# A nanobody against the helical face of cytochrome b562

A lysine stands out among the acidic side chains on one helical face of soluble cytochrome b562 from Bowmanella, the target of this nanobody. All structures and binding effects were computed rather than measured, and may be mistaken.

Target sequence: MCNKWLKQGLCAVLMVSATSALADARPDHYQGQQADSLEQAMTNLVSYNAKLKTVLAKSSLSLEDMAHIHELTYSLENALQRLDVELDSLAATLEEVHIGSEKAQSEQVKSQGQKYLKHAETLLQSGR

Starting nanobody: EVQLVESGGGLVQAGGSLRLSCVASGISIEGKNLAWYRQPPGNERDWVATIDIWGTDYADSVKGRFTVSRDNAKNTLYLQMNSLEPEDTATYYCWDARNKIWGQGTLVTVSS

Backbone model:
Amino acid sequence: MCNKWLKQGLCAVLMVSATSALADARPDHYQGQQADSLEQAMTNLVSYNAKLKTVLAKSSLSLEDMAHIHELTYSLENALQRLDVELDSLAATLEEVHIGSEKAQSEQVKSQGQKYLKHAETLLQSGR
Amino acid sequence: EVQLVESGGGLVQAGGSLRLSCVASGISIEGKNLAWYRQPPGNERDWVATIDIWGTDYADSVKGRFTVSRDNAKNTLYLQMNSLEPEDTATYYCWDARNKIWGQGTLVTVSS
């Protein structure tokens, strides 16, 4: 059920099992919703968490519910992976401000400080 | 172990061009914050340019003449330097902010 095993099983099934003009009723390999920015990642977390919350609120979970949750986790994983990259970049930018301030590099401190604030503000506002 | 190795430095006439390389090992540079610095003879190390997931930034003295880029397949950061001036003479270093690692530097000499 992990992404590694799903990819391997899906590739094999796709190449051998597809025999007819009946459209594949499910994606060949479900990838979930992508997130190409911090803002998109935060938006996706909010929307897909709301969907997950709705399914988890049921008193019991059917096999259909399990399949739906499984698909939701791909979109949530994509959003979290983007957030991880964005936070790493924020930390790196802050380190440039740190080292630039120690070495009195005014242009670097101003450039990277403003960049840090811009992207950090996006994170804080999106979390509302 | 994370290492950064610069190359491509040398002697060039004013108005000329040079491309510096910084080959990384021990990390993938894709999506990373990397910077170029330079240290003129007898002076402190100065910031030149930064590349990250959001784009590129340059010191005013090099804007329009220098371009930072990367080739993820070669795990290499580049600095294209055009319209070189004698004031660009320095040892050039690449920097990885997250790992706090400097390269060894490559010397660029611009003769007038």

Residues are numbered sequentially along each chain, not by an antibody scheme. The target's lysine, Lys115, initially met the binder's CDR2 loop, while CDR3 lay near target Asp88 and Glu95. Each trial mutated the best design so far, called the reference.

## CDR2 and its flanking loops

W54Q likely made the binder much looser than the starting reference. Binder Trp54 had rested against target Ser89, Leu90, Lys115 and His119, with hydrogen bonds to Glu86 and His119. The variant could not be placed reliably, suggesting that glutamine could not replace the broad indole ring.

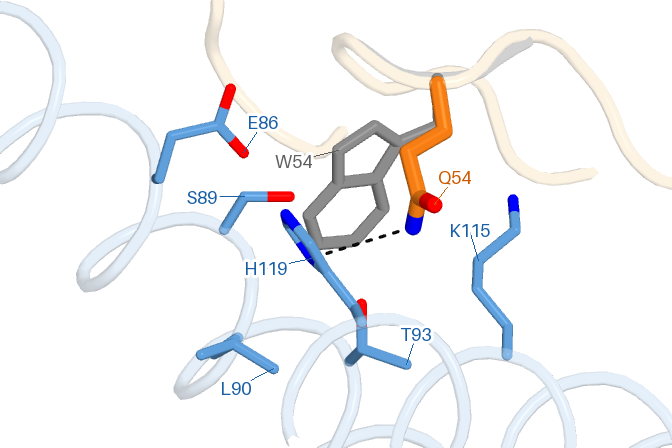
W54Q near target Glu86, Leu90 and His119, with the old side chain gray, the new one orange and target residues blue. These views use one predicted model apiece and draw its polar contacts as dashes; some don't hold up in repeat predictions, and the text doesn't count them.

The D52E+D57N variant was predicted to bind less tightly than the reference. Binder Glu52 retained the salt bridge to target Lys115, whereas Asn57 exchanged its own for a hydrogen bond. Lost charge may have mattered, although the mutations were not separated.

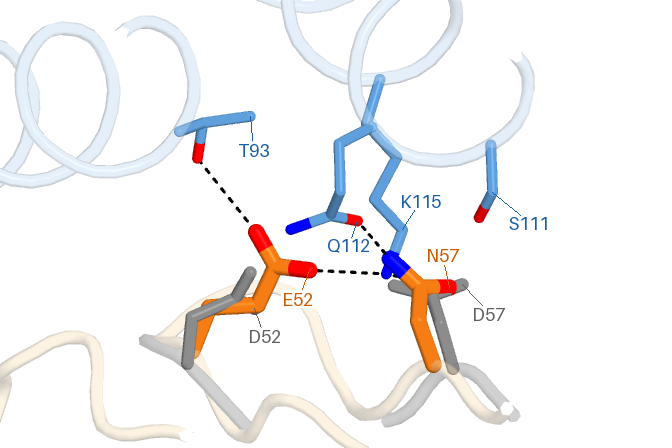
D52E+D57N beside target Gln112 and Lys115.

D52V+R98Q was expected to leave the binder about as able to bind. Binder Val52 gave up the salt bridge to target Lys115, and Gln98 held target Asp88 by a hydrogen bond instead of an ion pair. Either these bridges contributed little or new contacts elsewhere compensated.

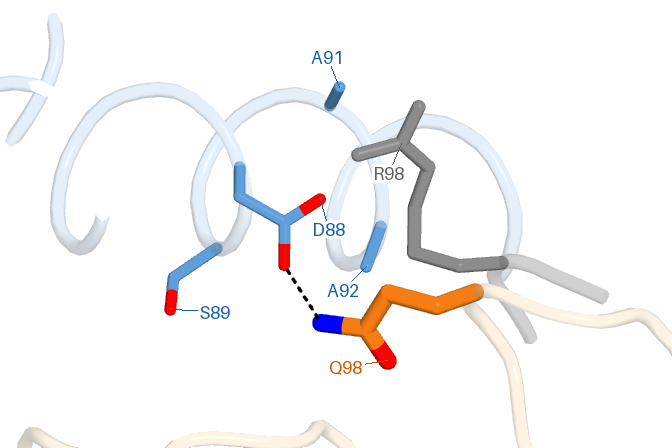
R98Q beside target Asp88 and Ala92.

In predicted binding, G31Y+I53V was neither a clear gain nor a clear loss. Binder Tyr31 reached target Val85, while the shorter Val53 kept Val85 but withdrew from Glu86 and Ser89. The packing changes may have cancelled.

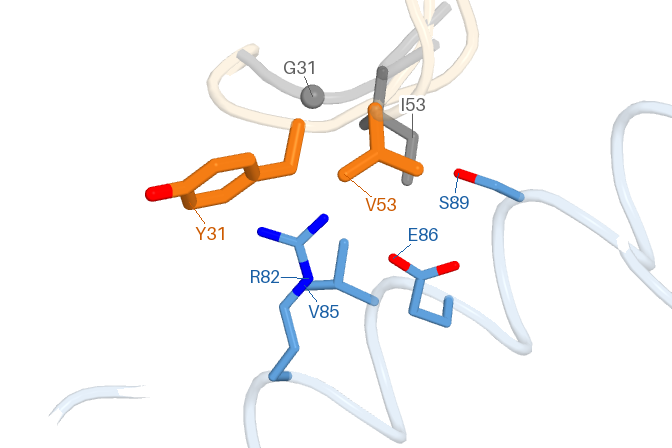
G31Y+I53V near target Val85, Glu86 and Ser89.

Engineered into the reference, N33T+W54L greatly loosened modelled binding. No dependable arrangement emerged once the binder lacked both Trp54 and Asn33, which had hydrogen-bonded to target Glu96. Removing the indole was a plausible cause, given W54Q, but Thr33 may have contributed.

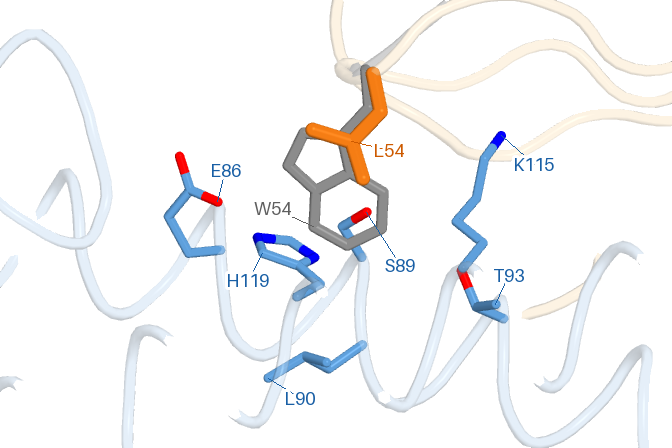
W54L among target Glu86, Leu90, Lys115 and His119.

What D52N+R98W produced was essentially unaltered predicted binding. Binder Asn52 only grazed target Lys115, and Trp98 leaned on target Ala91 without reaching Asp88. Again, the salt bridges from these positions appeared dispensable.

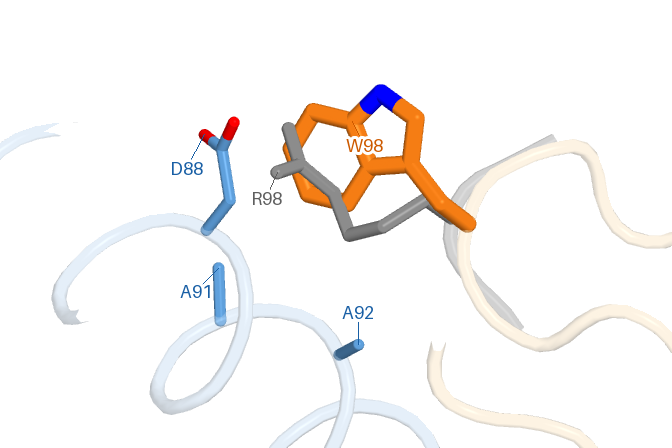
R98W near target Asp88, Ala91 and Ala92.

D52V+I53H likely made the binder far looser. Binder Ile53 had covered target Val85, Glu86 and Ser89, but the variant's position was uncertain. Because Val52 had been tolerated earlier, suspicion fell on His53, whose polar ring may suit this patch less than an aliphatic chain.

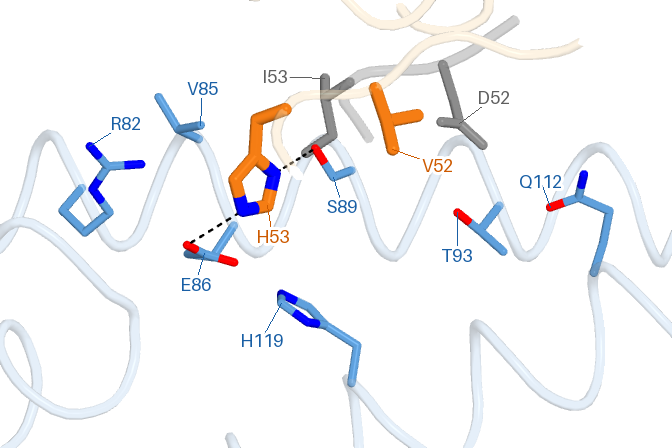
D52V+I53H near target Val85, Glu86, Ser89 and Gln112.

The W54T+D57Q variant was predicted to bind far less tightly. It removed both the ring and a carboxylate that had met target Lys115, and yielded no trustworthy complex. Threonine was probably too small to replace tryptophan, though the share of each mutation remained unknown.

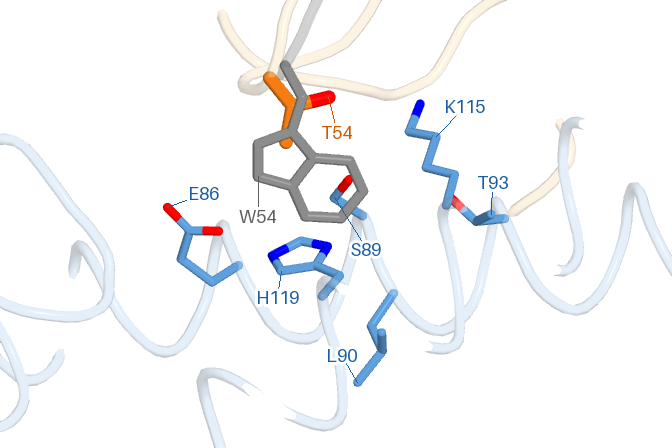
W54T among target Ser89, Leu90, Lys115 and His119.

W54R was expected to leave the binder less able to bind, though less severely than W54Q. Arginine's flat, cationic tip might partly replace the indole near target Glu86, but without a reliable structure this remained conjecture.

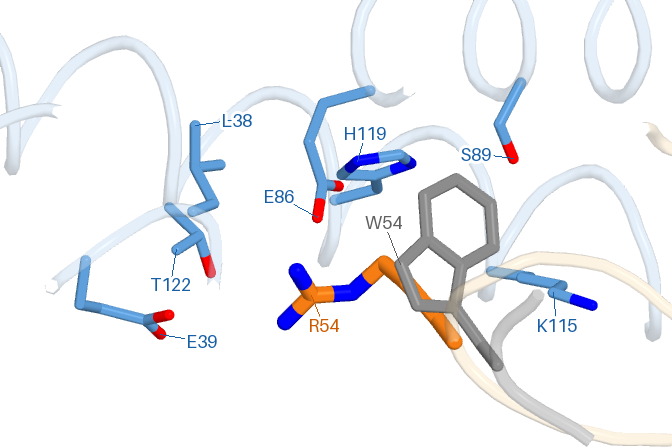
W54R with target Glu39, Glu86, Lys115 and His119.

## The rim of the interface

In predicted binding, G55D was an improvement, and it became the reference. Binder Gly55 had made no consistent contact, whereas Asp55 formed a salt bridge with target Lys115, alongside binder Asp52 and Asp57. The added charge probably helped, as may new packing of binder Trp95 against target Glu96 and Ile99.

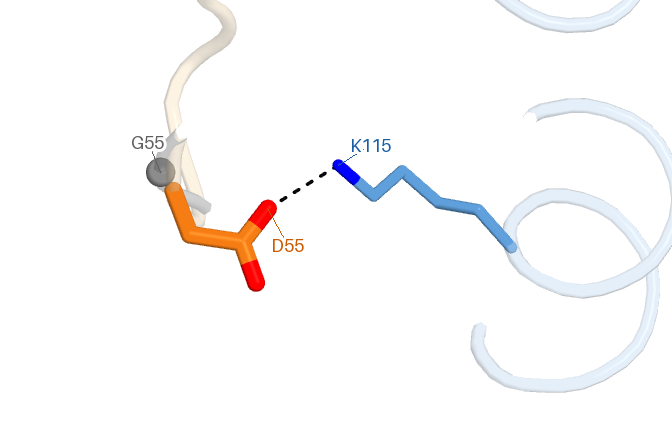
G55D beside target Lys115.

Engineered into this reference, G31N+A59V tightened modelled binding, and both mutations were carried forward. Binder Asn31 settled against target Val85, and Val59 against target Glu107, where glycine and alanine had scarcely reached the surface. Larger side chains plausibly filled gaps, but neither could be credited alone.

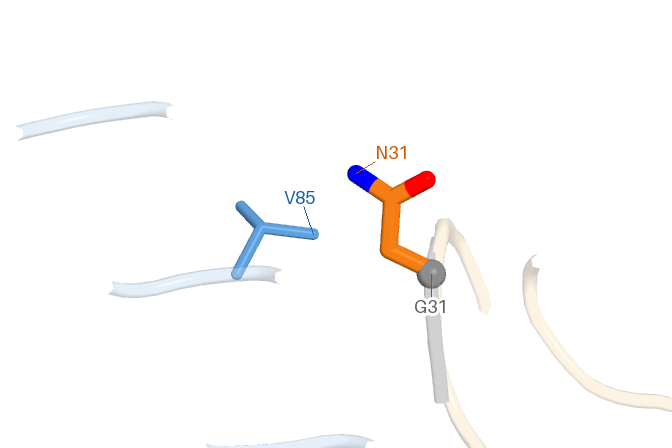
G31N beside target Val85.

What R98N+K100N produced was tighter predicted binding, making this variant the reference. Binder Arg98 and Lys100 had formed salt bridges with target Asp88 and Glu95, respectively; the asparagines made little or no contact. The contacts therefore did not explain the gain, although exposed ion pairs can cost as much in desolvation and flexibility as they return.

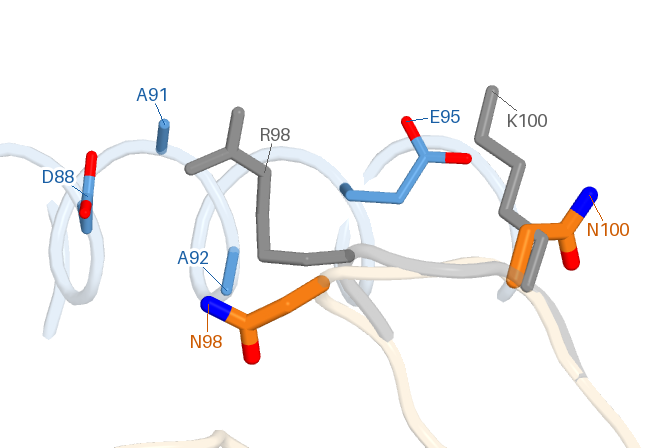
R98N+K100N near target Asp88, Ala92 and Glu95.

## The polar centre around target Glu96 and Lys115

N33V+I53M likely made the binder looser than the reference. Binder Val33 still touched target Ala92 but could not reproduce the hydrogen bonds from Asn33 to target Thr93 and Glu96. Since Met53 kept isoleucine's packing partners, the missing amide was the more plausible cause.

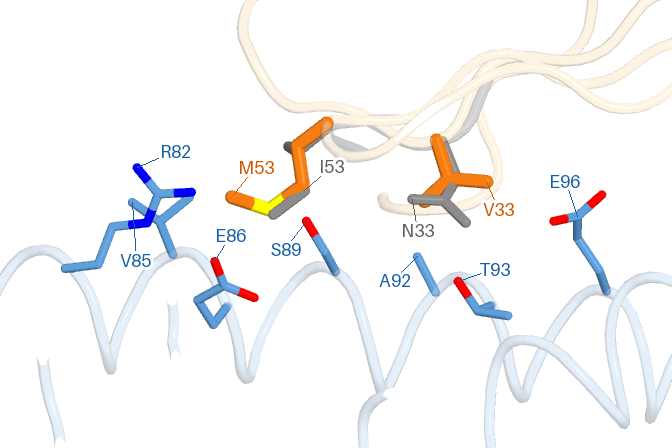
N33V+I53M near target Val85, Ser89, Thr93 and Glu96.

Taken alone, T50S was predicted to bind about as tightly as the reference, and it was not retained. Binder Ser50 preserved the hydrogen bond to target Glu96 while losing the packing there. The hydroxyl thus seemed more useful than threonine's methyl group.

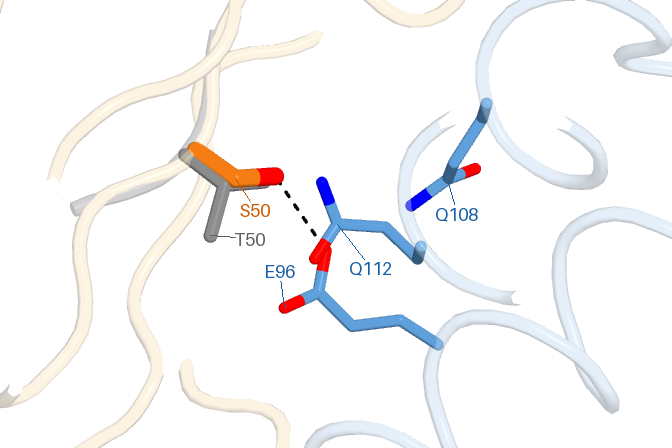
T50S beside target Glu96, Gln108 and Gln112.

N33Y+D55E was expected to leave the binder much less able to bind. Binder Tyr33 hydrogen-bonded to target Gln112 instead of Thr93 and Glu96, and Glu55 touched target Lys115 without a salt bridge. Framework contacts also shifted, suggesting that the larger side chains disturbed the fit despite conserving charge.

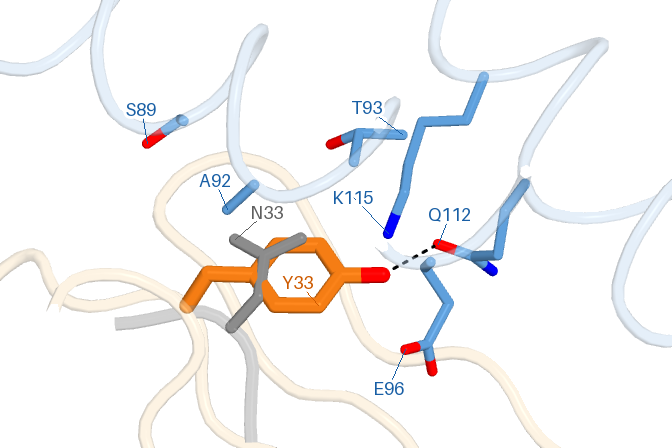
N33Y among target Thr93, Glu96 and Gln112.

In predicted binding, N33H+D55Y was a large step backward. Rings replaced both the binder amide facing target Glu96 and the carboxylate facing Lys115, and no convincing complex resulted. Crowding, lost charge or both could have been responsible.

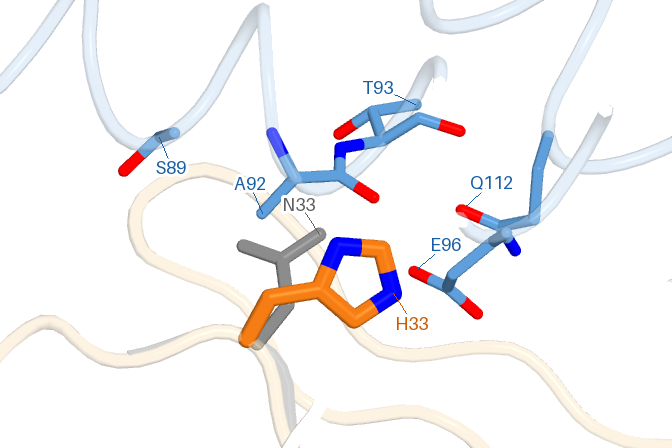
N33H laid onto the earlier design's pose, near target Thr93 and Glu96.

Engineered into the reference, D55N sharply loosened modelled binding. Asparagine resembles aspartate in size but is neutral, which pointed to the charge facing target Lys115. The variant's placement was unresolved, however, and lost charge may not be the whole explanation, since the starting design had docked with glycine there.

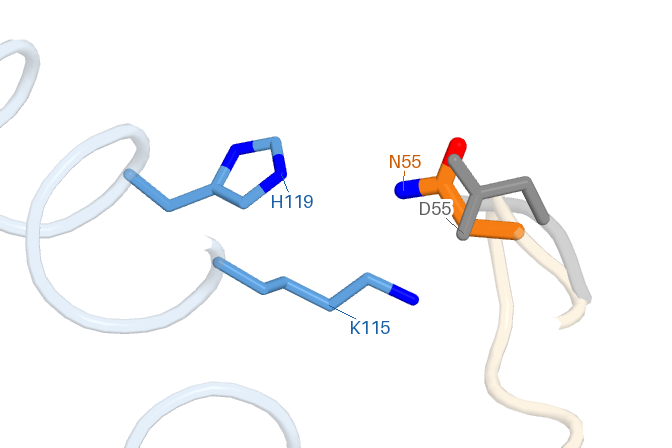
D55N laid onto the earlier design's pose, near target Lys115 and His119.

N33Y+I53Y likely made the binder far looser. Its orientation could not be established with tyrosines replacing binder Asn33 and Ile53. Both residues had lain against the target helix running through Val85 and Glu96, where bulky rings may not have fitted.

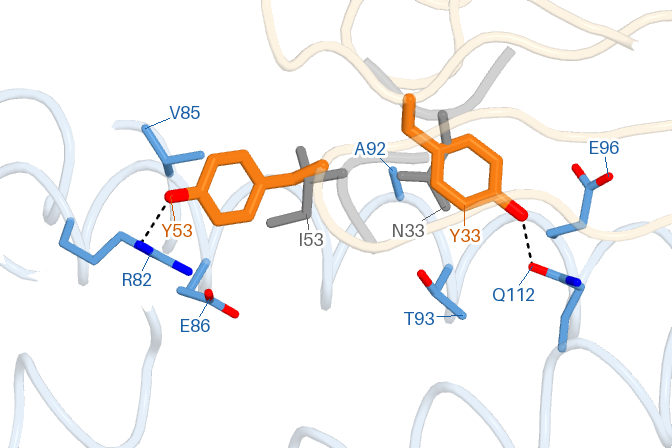
N33Y+I53Y near target Val85, Glu86, Thr93 and Glu96.

## The interface as a whole

The best design carried G31N+G55D+A59V+R98N+K100N. It was predicted to bind far better than the starting nanobody, with moderate confidence in the modelled interface.

Final nanobody: EVQLVESGGGLVQAGGSLRLSCVASGISIENKNLAWYRQPPGNERDWVATIDIWDTDYVDSVKGRFTVSRDNAKNTLYLQMNSLEPEDTATYYCWDANNNIWGQGTLVTVSS

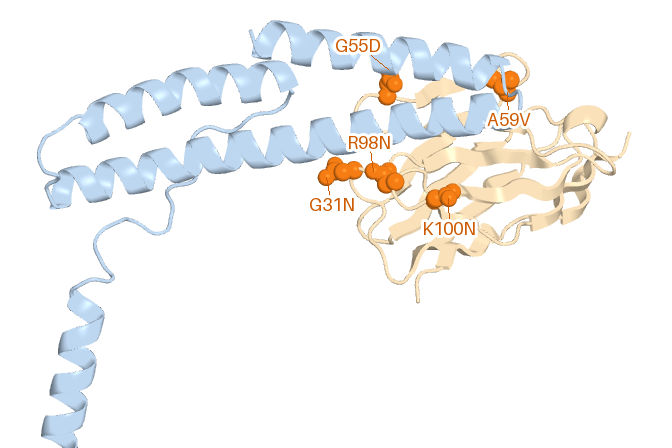
The final complex, with the target pale blue, the binder pale orange and side chains that differ from the start as orange spheres.

The predictions favored a binder anchored through CDR2, with Trp54 against target Leu90, Lys115 and His119, and a short acidic side chain at 55, probably also at 57, facing Lys115. They also favored compact hydrogen-bonding residues opposite target Glu96, namely Asn33 and a hydroxyl at binder position 50, and an aliphatic residue at 53 against target Val85. At the rim, they preferred binder Asn31 with Val59, and asparagines together at 98 and 100, while charge at 52 appeared optional. The changes to avoid, on this computed evidence, were replacing Trp54, neutralizing Asp55 and, judging only from paired mutations, placing rings at binder positions 33 or 53.